# Designing a helical binder for the antiterminator LoaP

The binder covers a surface of strands and loops, with a helix at one edge, on the antiterminator LoaP from Spirochaetales (possibly a single domain of it). All structures and binding changes here are computed from modelled interfaces, not measured.

Target sequence: MNYYAVQVQTGNEEKIIDKAKKILQDRLDKQNFLFPKKSLKIRKSGLFKQELKPIFPGYFFIQVENIDTELYNTLKSIHGFYRFLKNNQEITPLTGKDLSILQHFLKFGQNISASQVYFDENDRICIVEGPLKGLEGLIIKVDKRKKRAKIKMDFANDSILIDLGFELIKGLE

Starting design: QTRAEREETEEARRDRYNAARIAFFKEMDDYEHELDDLDDDEKEARARVERKMQRARERMKKVQ

A model of the two together, with the target as the first chain:
């Protein structure tokens, strides 16, 4: 089983997945569509609320043995589909760093929660558990007010930014 | 608007449009991160980013 990245119009990832599933109905047992999200606390119009945001905006992933002609043509027919990575002429599974990054987030499920952290005597963020664990070296900014750590990483030969939420460990604050 | 442009295949036109949309959304995502890093009272810096975003939207309209 391999993982393939599909690049699509940002904001339409789930709609495209749903449409593809309806077209593929009897053949869905051969592939698994993946759209990992993160939970963030967001202030909108003076209200504080939890929202789910894509970890990889503009991407979803397919776990499948290979991208056959039927699957390819199905996705190509849907408005908002742009390409498979590497490109539509050379569709390759994720490997190396790209695969490791995807698998890192997937191990926390489809909707990942805030990491549990504390700040040491030098005011450095220390990750106890959660999605930020193992990504400490990629943190480029910590926003204590918004309880977010911004990570910068390479994915699909591009530099991307991901904000991940955190909470202070109860009793270690 | 040459005659060579009229002979351009639908596939090539679709690929250019998709590439433009991908670049546009990547640029907008970068600007959203810049805005998220600014405080609400940094009005001049925020306005500068918002103008860049508006210019990007205008460029994308011309592709359609």
């Amino acid at each position: 089983m391999n993982y393939y990245a599909v690049q699509v119009q940002t904001g339409n990832e789930e709609k495209i997945i749903d449409k593809a599933k309806k077209i593929l109905q009897d053949r869905l047992d051969k592939q698994n569509f993946l759209f990992p999200k993160k939970s963030l606390k967001i202030r909108k119009s003076g209200l504080f609320k939890q929202e789910l945001k894509p970890i990889f905006p503009g991407y979803f992933f397919i776990q499948v043995e290979n991208i056959d002609t039927e699957l390819y043509n199905t996705l190509k027919s849907i408005h908002g589909f742009y390409r498979f990575l590497k490109n539509n002429q050379e569709i390759t599974p994720l490997t190396g760093k790209d695969l490791s990054i995807l698998q890192h987030f997937l191990k926390f499920g489809q909707n990942i929660s805030a990491s549990q952290v504390y700040f040491d005597e030098n005011d450095r963020i220390c990750i106890v558990e959660g999605p930020l664990k193992g990504l400490e070296g990629l943190i480029i900014k910590v926003d204590k007010r918004k309880k977010r750590a911004k990570i910068k990483m390479d994915f699909a030969n591009d530099s991307i930014l991901i904000d991940l939420g955190f909470e202070l460990i109860k009793g270690l604050e | 608007q040459t005659r060579a442009e009229r002979e351009e295949t639908e596939e090539a036109r679709r690929d250019r449009y998709n590439a433009a949309r991908i670049a546009f959304f990547k640029e907008m995502d970068d600007y959203e991160h810049e805005l998220d890093d600014l405080d609400d009272d940094e009005k001049e810096a925020r306005a500068r980013v918002e103008r860049k975003m508006q210019r990007a939207r205008e460029r994308m309209k011309k592709v359609q």

Changed residues belong to the 64-residue binder, and lie in its first helix unless noted. Their contact partners belong to the target. Each variant is built on, and compared with, the incumbent, the best design so far.

## Leucine in place of Phe25

Q: Phe25 rests against the target's Gln9 and Thr10. Does leucine make a better predicted binder?

A: No, a worse one. The model cannot place it reliably, so contacts offer no explanation.

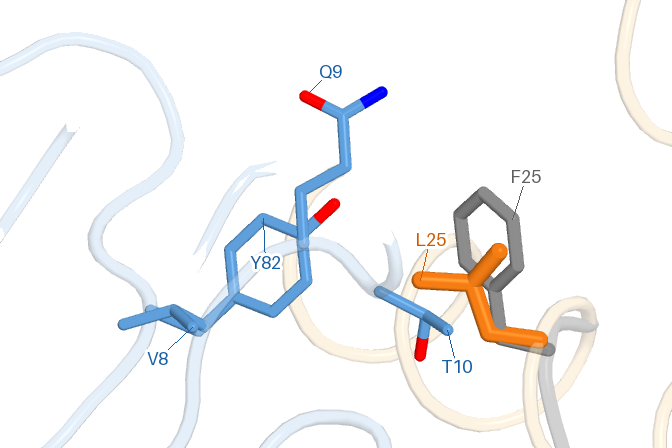
Leucine at 25, overlaid on the incumbent's pose near Gln9 and Thr10, with the old side chain gray, the new orange and target residues blue. Dashes in these pictures mark polar contacts in a single prediction; the text counts only contacts that most of the models share.

## Tryptophan in place of His33, tyrosine in place of Asp37

Q: His33 hydrogen-bonds to Lys150, Asp163 and the backbone of Leu161; Asp37 forms salt bridges with Lys141 and Lys150. Weaker or stronger with two aromatics?

A: Weaker, by prediction, with no dependable pose. Bulky rings may suit this charged patch poorly, though neither can be blamed individually.

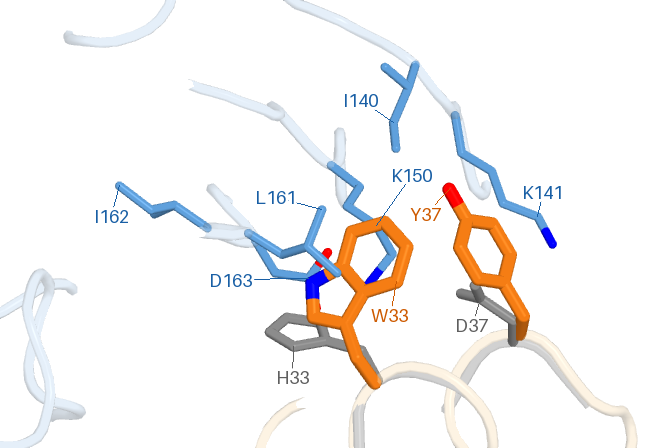
Tryptophan at 33 and tyrosine at 37, overlaid on the incumbent's pose near Lys141, Lys150 and Leu161.

## Asparagine in place of Ile22

Q: Ile22 nestles against Gln7, Tyr82 and Arg83. Could asparagine weaken the interaction?

A: Yes, the model expects so. Its placement is uncertain, but a polar amide probably cannot replace isoleucine's nonpolar packing.

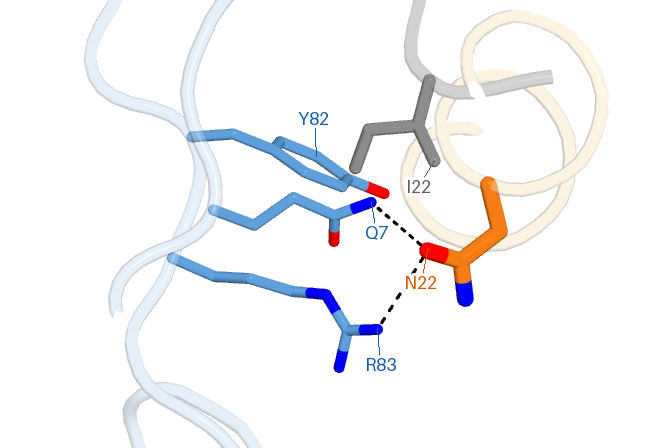
Asparagine at 22 near Gln7, Tyr82 and Arg83.

## Threonine in place of Phe25

Q: Phe25 lies against Gln9 and Thr10. Does the threonine variant outperform the incumbent?

A: No, their predicted binding is alike. Threonine only grazes Thr10, suggesting that the ring is dispensable. The starting design stays.

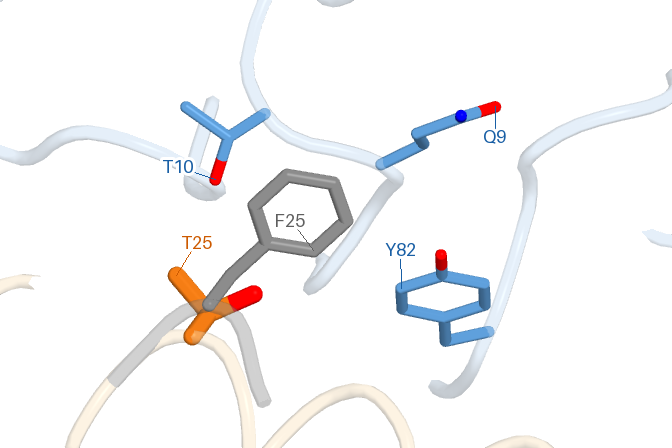
Threonine at 25 near Gln9 and Thr10.

## Histidine in place of Lys26

Q: Lys26 hydrogen-bonds to the backbone of Ser159. Does histidine improve the binder?

A: No, it is predicted to bind worse, and no trustworthy pose emerges. Histidine may be too short to reach that backbone.

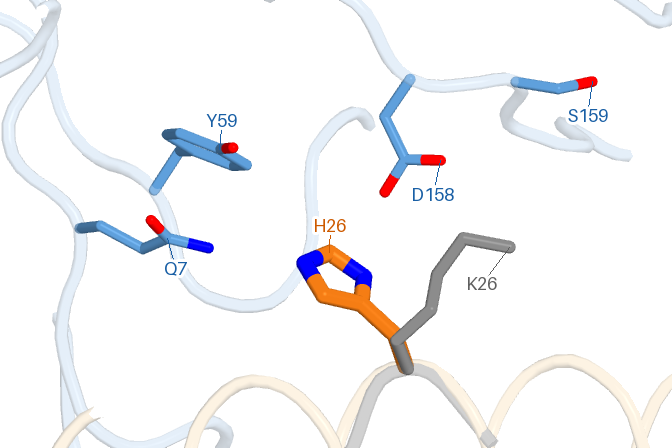
Histidine at 26, overlaid on the incumbent's pose near Asp158 and Ser159.

## Proline in place of Asp37

Q: Asp37 pairs with Lys141 and Lys150. Weaker or stronger with proline?

A: Weaker, in the model, with the binding position unresolved. Proline removes the negative charge and may also distort the helix.

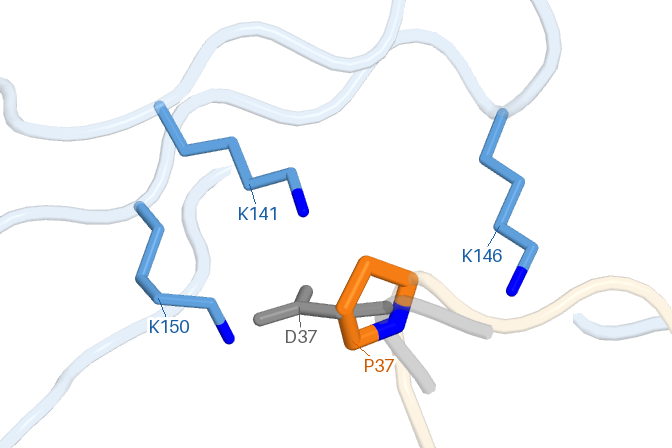
Proline at 37, overlaid on the incumbent's pose near Lys141 and Lys150.

## Aspartate in place of Ala19

Q: Ala19 has no lasting contact with the target. Could aspartate weaken the interaction?

A: Unlikely; it is predicted to strengthen it. Asp19 forms a salt bridge with Arg83, plausibly the source of the gain, and the binder's Arg21 picks up a hydrogen bond to Gln9. This variant becomes the incumbent.

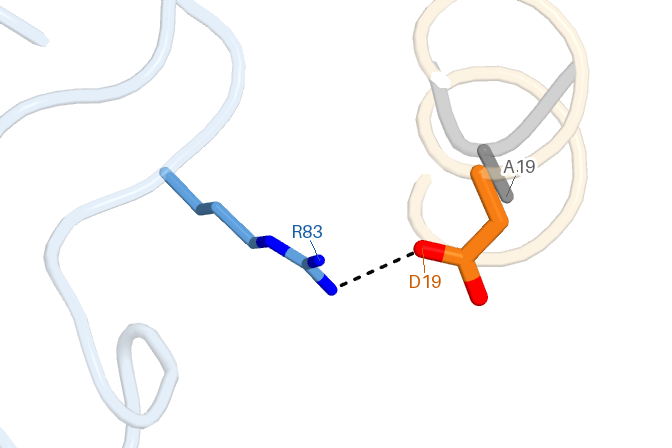
Aspartate at 19 beside Arg83.

## Methionine in place of Arg21, leucine in place of Asp29

Q: Arg21 hydrogen-bonds to Gln9 and Tyr82 and leans on the latter; Asp29 just brushes Pro57. Does this variant outperform the incumbent?

A: Yes, by a large predicted margin. Met21 lies against Tyr82 and Leu29 against Pro57. Elsewhere, the binder's Glu11 gains a salt bridge with Lys76, and its Asp15 a hydrogen bond to Gln89. Nonpolar side chains probably suit these two rings, being cheaper to bury than charges, but the credit cannot be divided. Both changes carry forward.

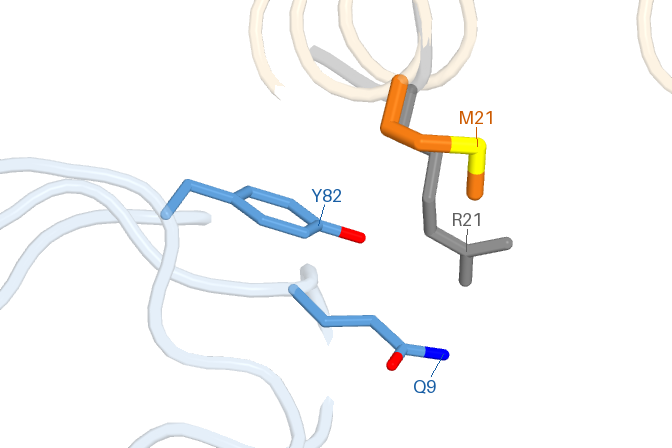
Methionine at 21 near Gln9 and Tyr82.

## Leucine in place of Ile22, tyrosine in place of Asp37

Q: Ile22 touches Gln7, Tyr82 and Arg83, while Asp37 pairs with Lys141 and Lys150. Do these changes make a better binder?

A: No, a far worse one by prediction, lacking a reliable pose. Losing the acid's salt bridges is a plausible cause, though the changes are not separated.

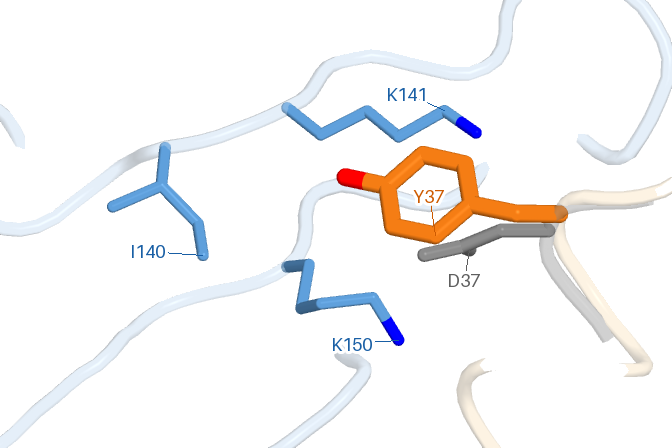
Tyrosine at 37, overlaid on the incumbent's pose near Lys141 and Lys150.

## Glutamate in place of Asp19

Q: Asp19 forms a salt bridge with Arg83. Weaker or stronger with glutamate?

A: Neither, the model says. The bridge persists, so charge seems to matter more than length. Asp19 stays.

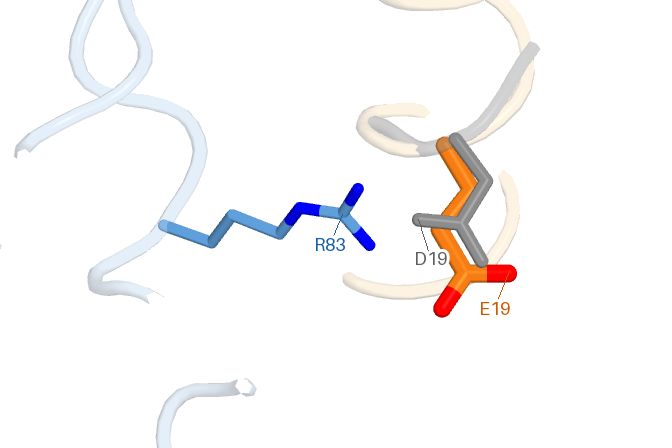
Glutamate at 19 beside Arg83.

## Glutamine in place of Phe25

Q: Phe25 still sits against Gln9 and Thr10. Could glutamine weaken the interaction?

A: Unlikely; computed binding strengthens. Gln25 lies against Thr10 and hydrogen-bonds to its side chain and to the backbones of Val8 and Thr10. The amide apparently reaches polar groups that phenylalanine and leucine cannot bond with and threonine falls short of. This is the new incumbent.

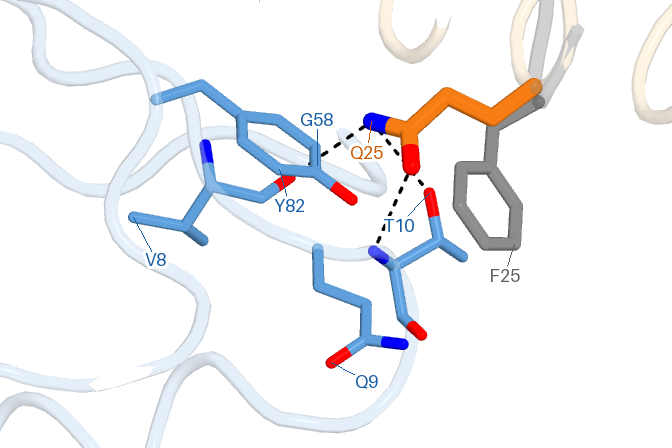
Glutamine at 25 near Val8, Gln9 and Thr10.

## Serine in place of Asn18, leucine in place of Ile22

Q: Asn18 touches Tyr82 and hydrogen-bonds to its backbone; Ile22 contacts Gln7, Tyr82 and Arg83. Does this variant outperform the incumbent?

A: No, they are predicted to perform alike. Ser18 touches Tyr82 without the hydrogen bond, and Leu22 keeps all three partners. Leucine's apparent fit points toward Tyr37 as the problem in their earlier pairing. Neither change is kept.

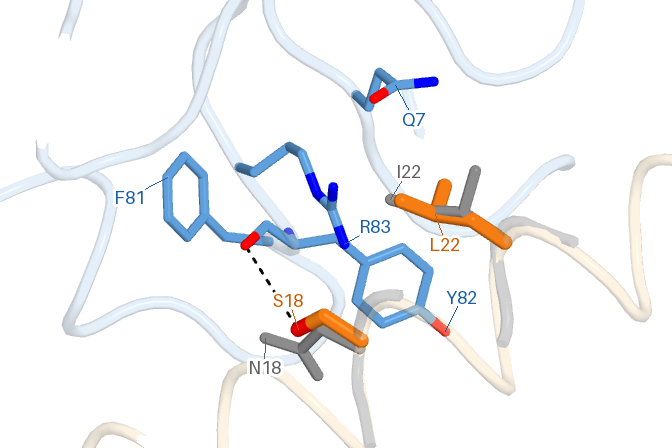
Serine at 18 and leucine at 22 near Gln7, Tyr82 and Arg83.

## Glutamate in place of both Asp19 and Gln25

Q: Asp19 pairs with Arg83, and Gln25 bonds to Val8 and Thr10. Do two glutamates make a better binder?

A: No, predicted binding is much the same. Glu19 keeps the bridge and rests against Arg83. Glu25 retains the Thr10 hydrogen bonds and swaps Val8 for Tyr82, perhaps an even trade. The incumbent stays.

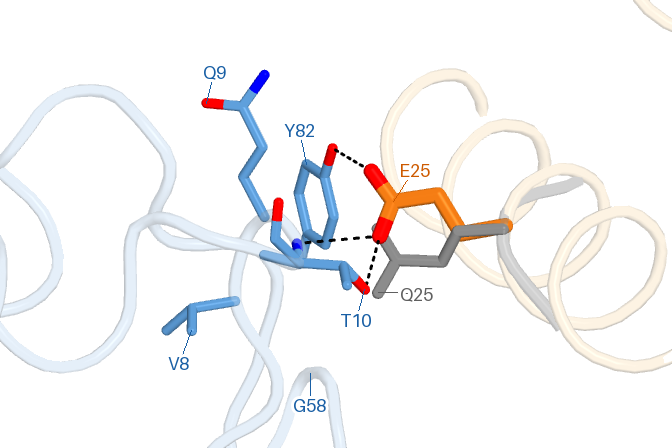
Glutamate at 25 near Val8, Thr10 and Tyr82.

## Phenylalanine in place of Asn18

Q: Asn18 hydrogen-bonds to the backbone of Tyr82. Weaker or stronger with phenylalanine?

A: Weaker, by prediction. Phe18 touches Tyr82 without that bond. Since the serine variant also lacks the bond and holds level, bulk is the likelier problem.

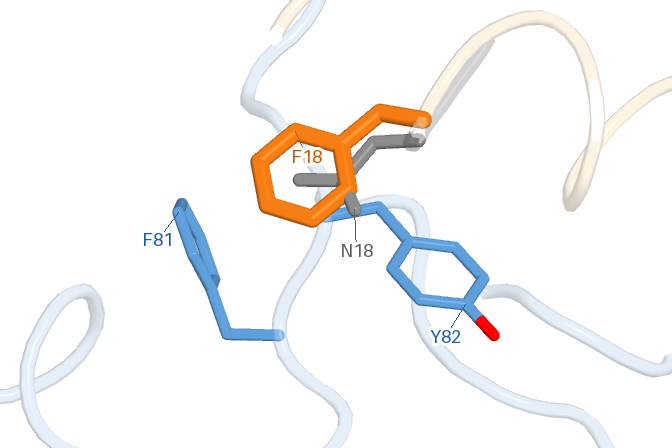
Phenylalanine at 18 near Phe81 and Tyr82.

## Glutamate in place of Asp39

Q: Asp39, in the loop after the first helix, forms a salt bridge with Arg145. Could glutamate weaken the interaction?

A: Unlikely; modelled binding stays similar. The bridge survives, presumably because these flexible partners accommodate either acid. Asp39 stays.

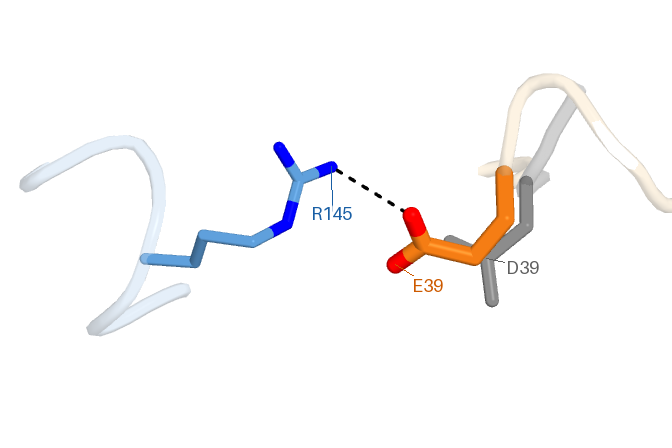
Glutamate at 39 beside Arg145.

## Proline in place of Glu11

Q: Glu11 hydrogen-bonds to Tyr72 and pairs with Lys76. Does the proline variant outperform the incumbent?

A: No, the predictions are about level. Pro11 makes no steady contact, so these peripheral interactions appear to add little. Glu11 stays.

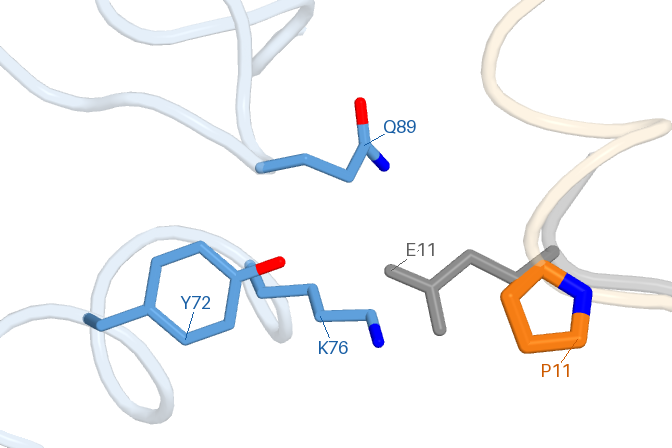
Proline at 11 near Tyr72 and Lys76.

## Tryptophan in place of Asn18

Q: Asn18 sits against Tyr82, bonded to its backbone. Does tryptophan make a better binder?

A: No, a much worse one in the model. Trp18 still touches Tyr82 but loses the bond. The larger ring costs more than phenylalanine, consistent with limited room.

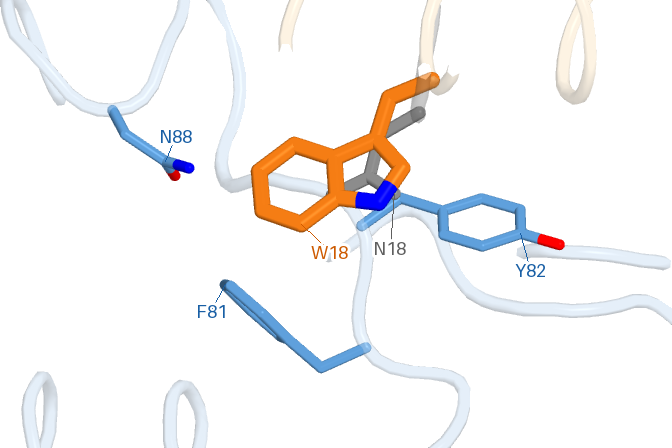
Tryptophan at 18 near Phe81, Tyr82 and Asn88.

## Lysine in place of Asn18, glutamine in place of Lys26

Q: Asn18 bonds to the backbone of Tyr82; Lys26 bonds to that of Ser159 and lies against Asp158. Weaker or stronger with both changes?

A: Far weaker, by prediction. Lys18 merely touches Tyr82, and Gln26 has no stable partner. The binder's Arg14 also no longer sits near the like-charged Lys76. Crowding at 18, lost reach at 26, or both could be responsible.

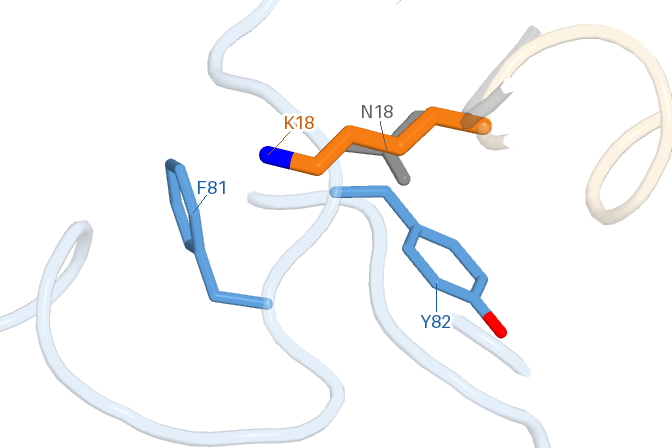
Lysine at 18 near Phe81 and Tyr82.

## Serine in place of Ile22

Q: Ile22 fills the space by Gln7, Tyr82 and Arg83. Could serine weaken the interaction?

A: Yes, the model expects it to. Ser22 hydrogen-bonds to Gln7 but gives up the packing, and the binder's Gln25 no longer rests against Thr10. A hydrogen bond seems a poor substitute for nonpolar bulk here.

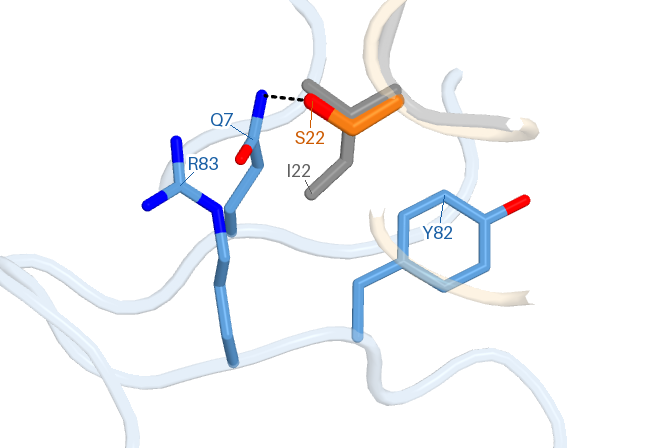
Serine at 22 near Gln7, Tyr82 and Arg83.

## What this target wants from a binder

The best design carries Asp19, Met21, Gln25 and Leu29. It is predicted to bind far better than the start, with a confidently modelled interface.

Final design: QTRAEREETEEARRDRYNDAMIAFQKEMLDYEHELDDLDDDEKEARARVERKMQRARERMKKVQ

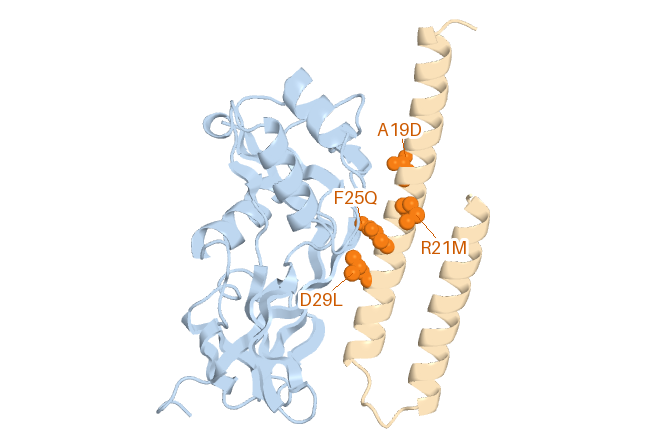
The final complex, with the target pale blue, the binder pale orange and side chains that differ from the start as orange spheres.

The predictions favor nonpolar packing around the target's Tyr82 and Pro57: isoleucine or probably leucine at binder position 22, and Met21 with Leu29, tested only together. They favor glutamine, or perhaps glutamate, at 25 to hydrogen-bond with the target's Thr10, and a small side chain at 18.

Acids suit the target's positive charges: binder position 19 facing Arg83, 37 facing Lys141 and Lys150, and 39 facing Arg145. Either acid serves at 19 and 39. The binder's Lys26 appears worth keeping, as does His33, although it is never changed alone. Its Glu11 seems optional.

The predictions argue against large residues at 18, small polar ones at 22, leucine at 25, histidine at 26, and proline or, probably, tyrosine at 37.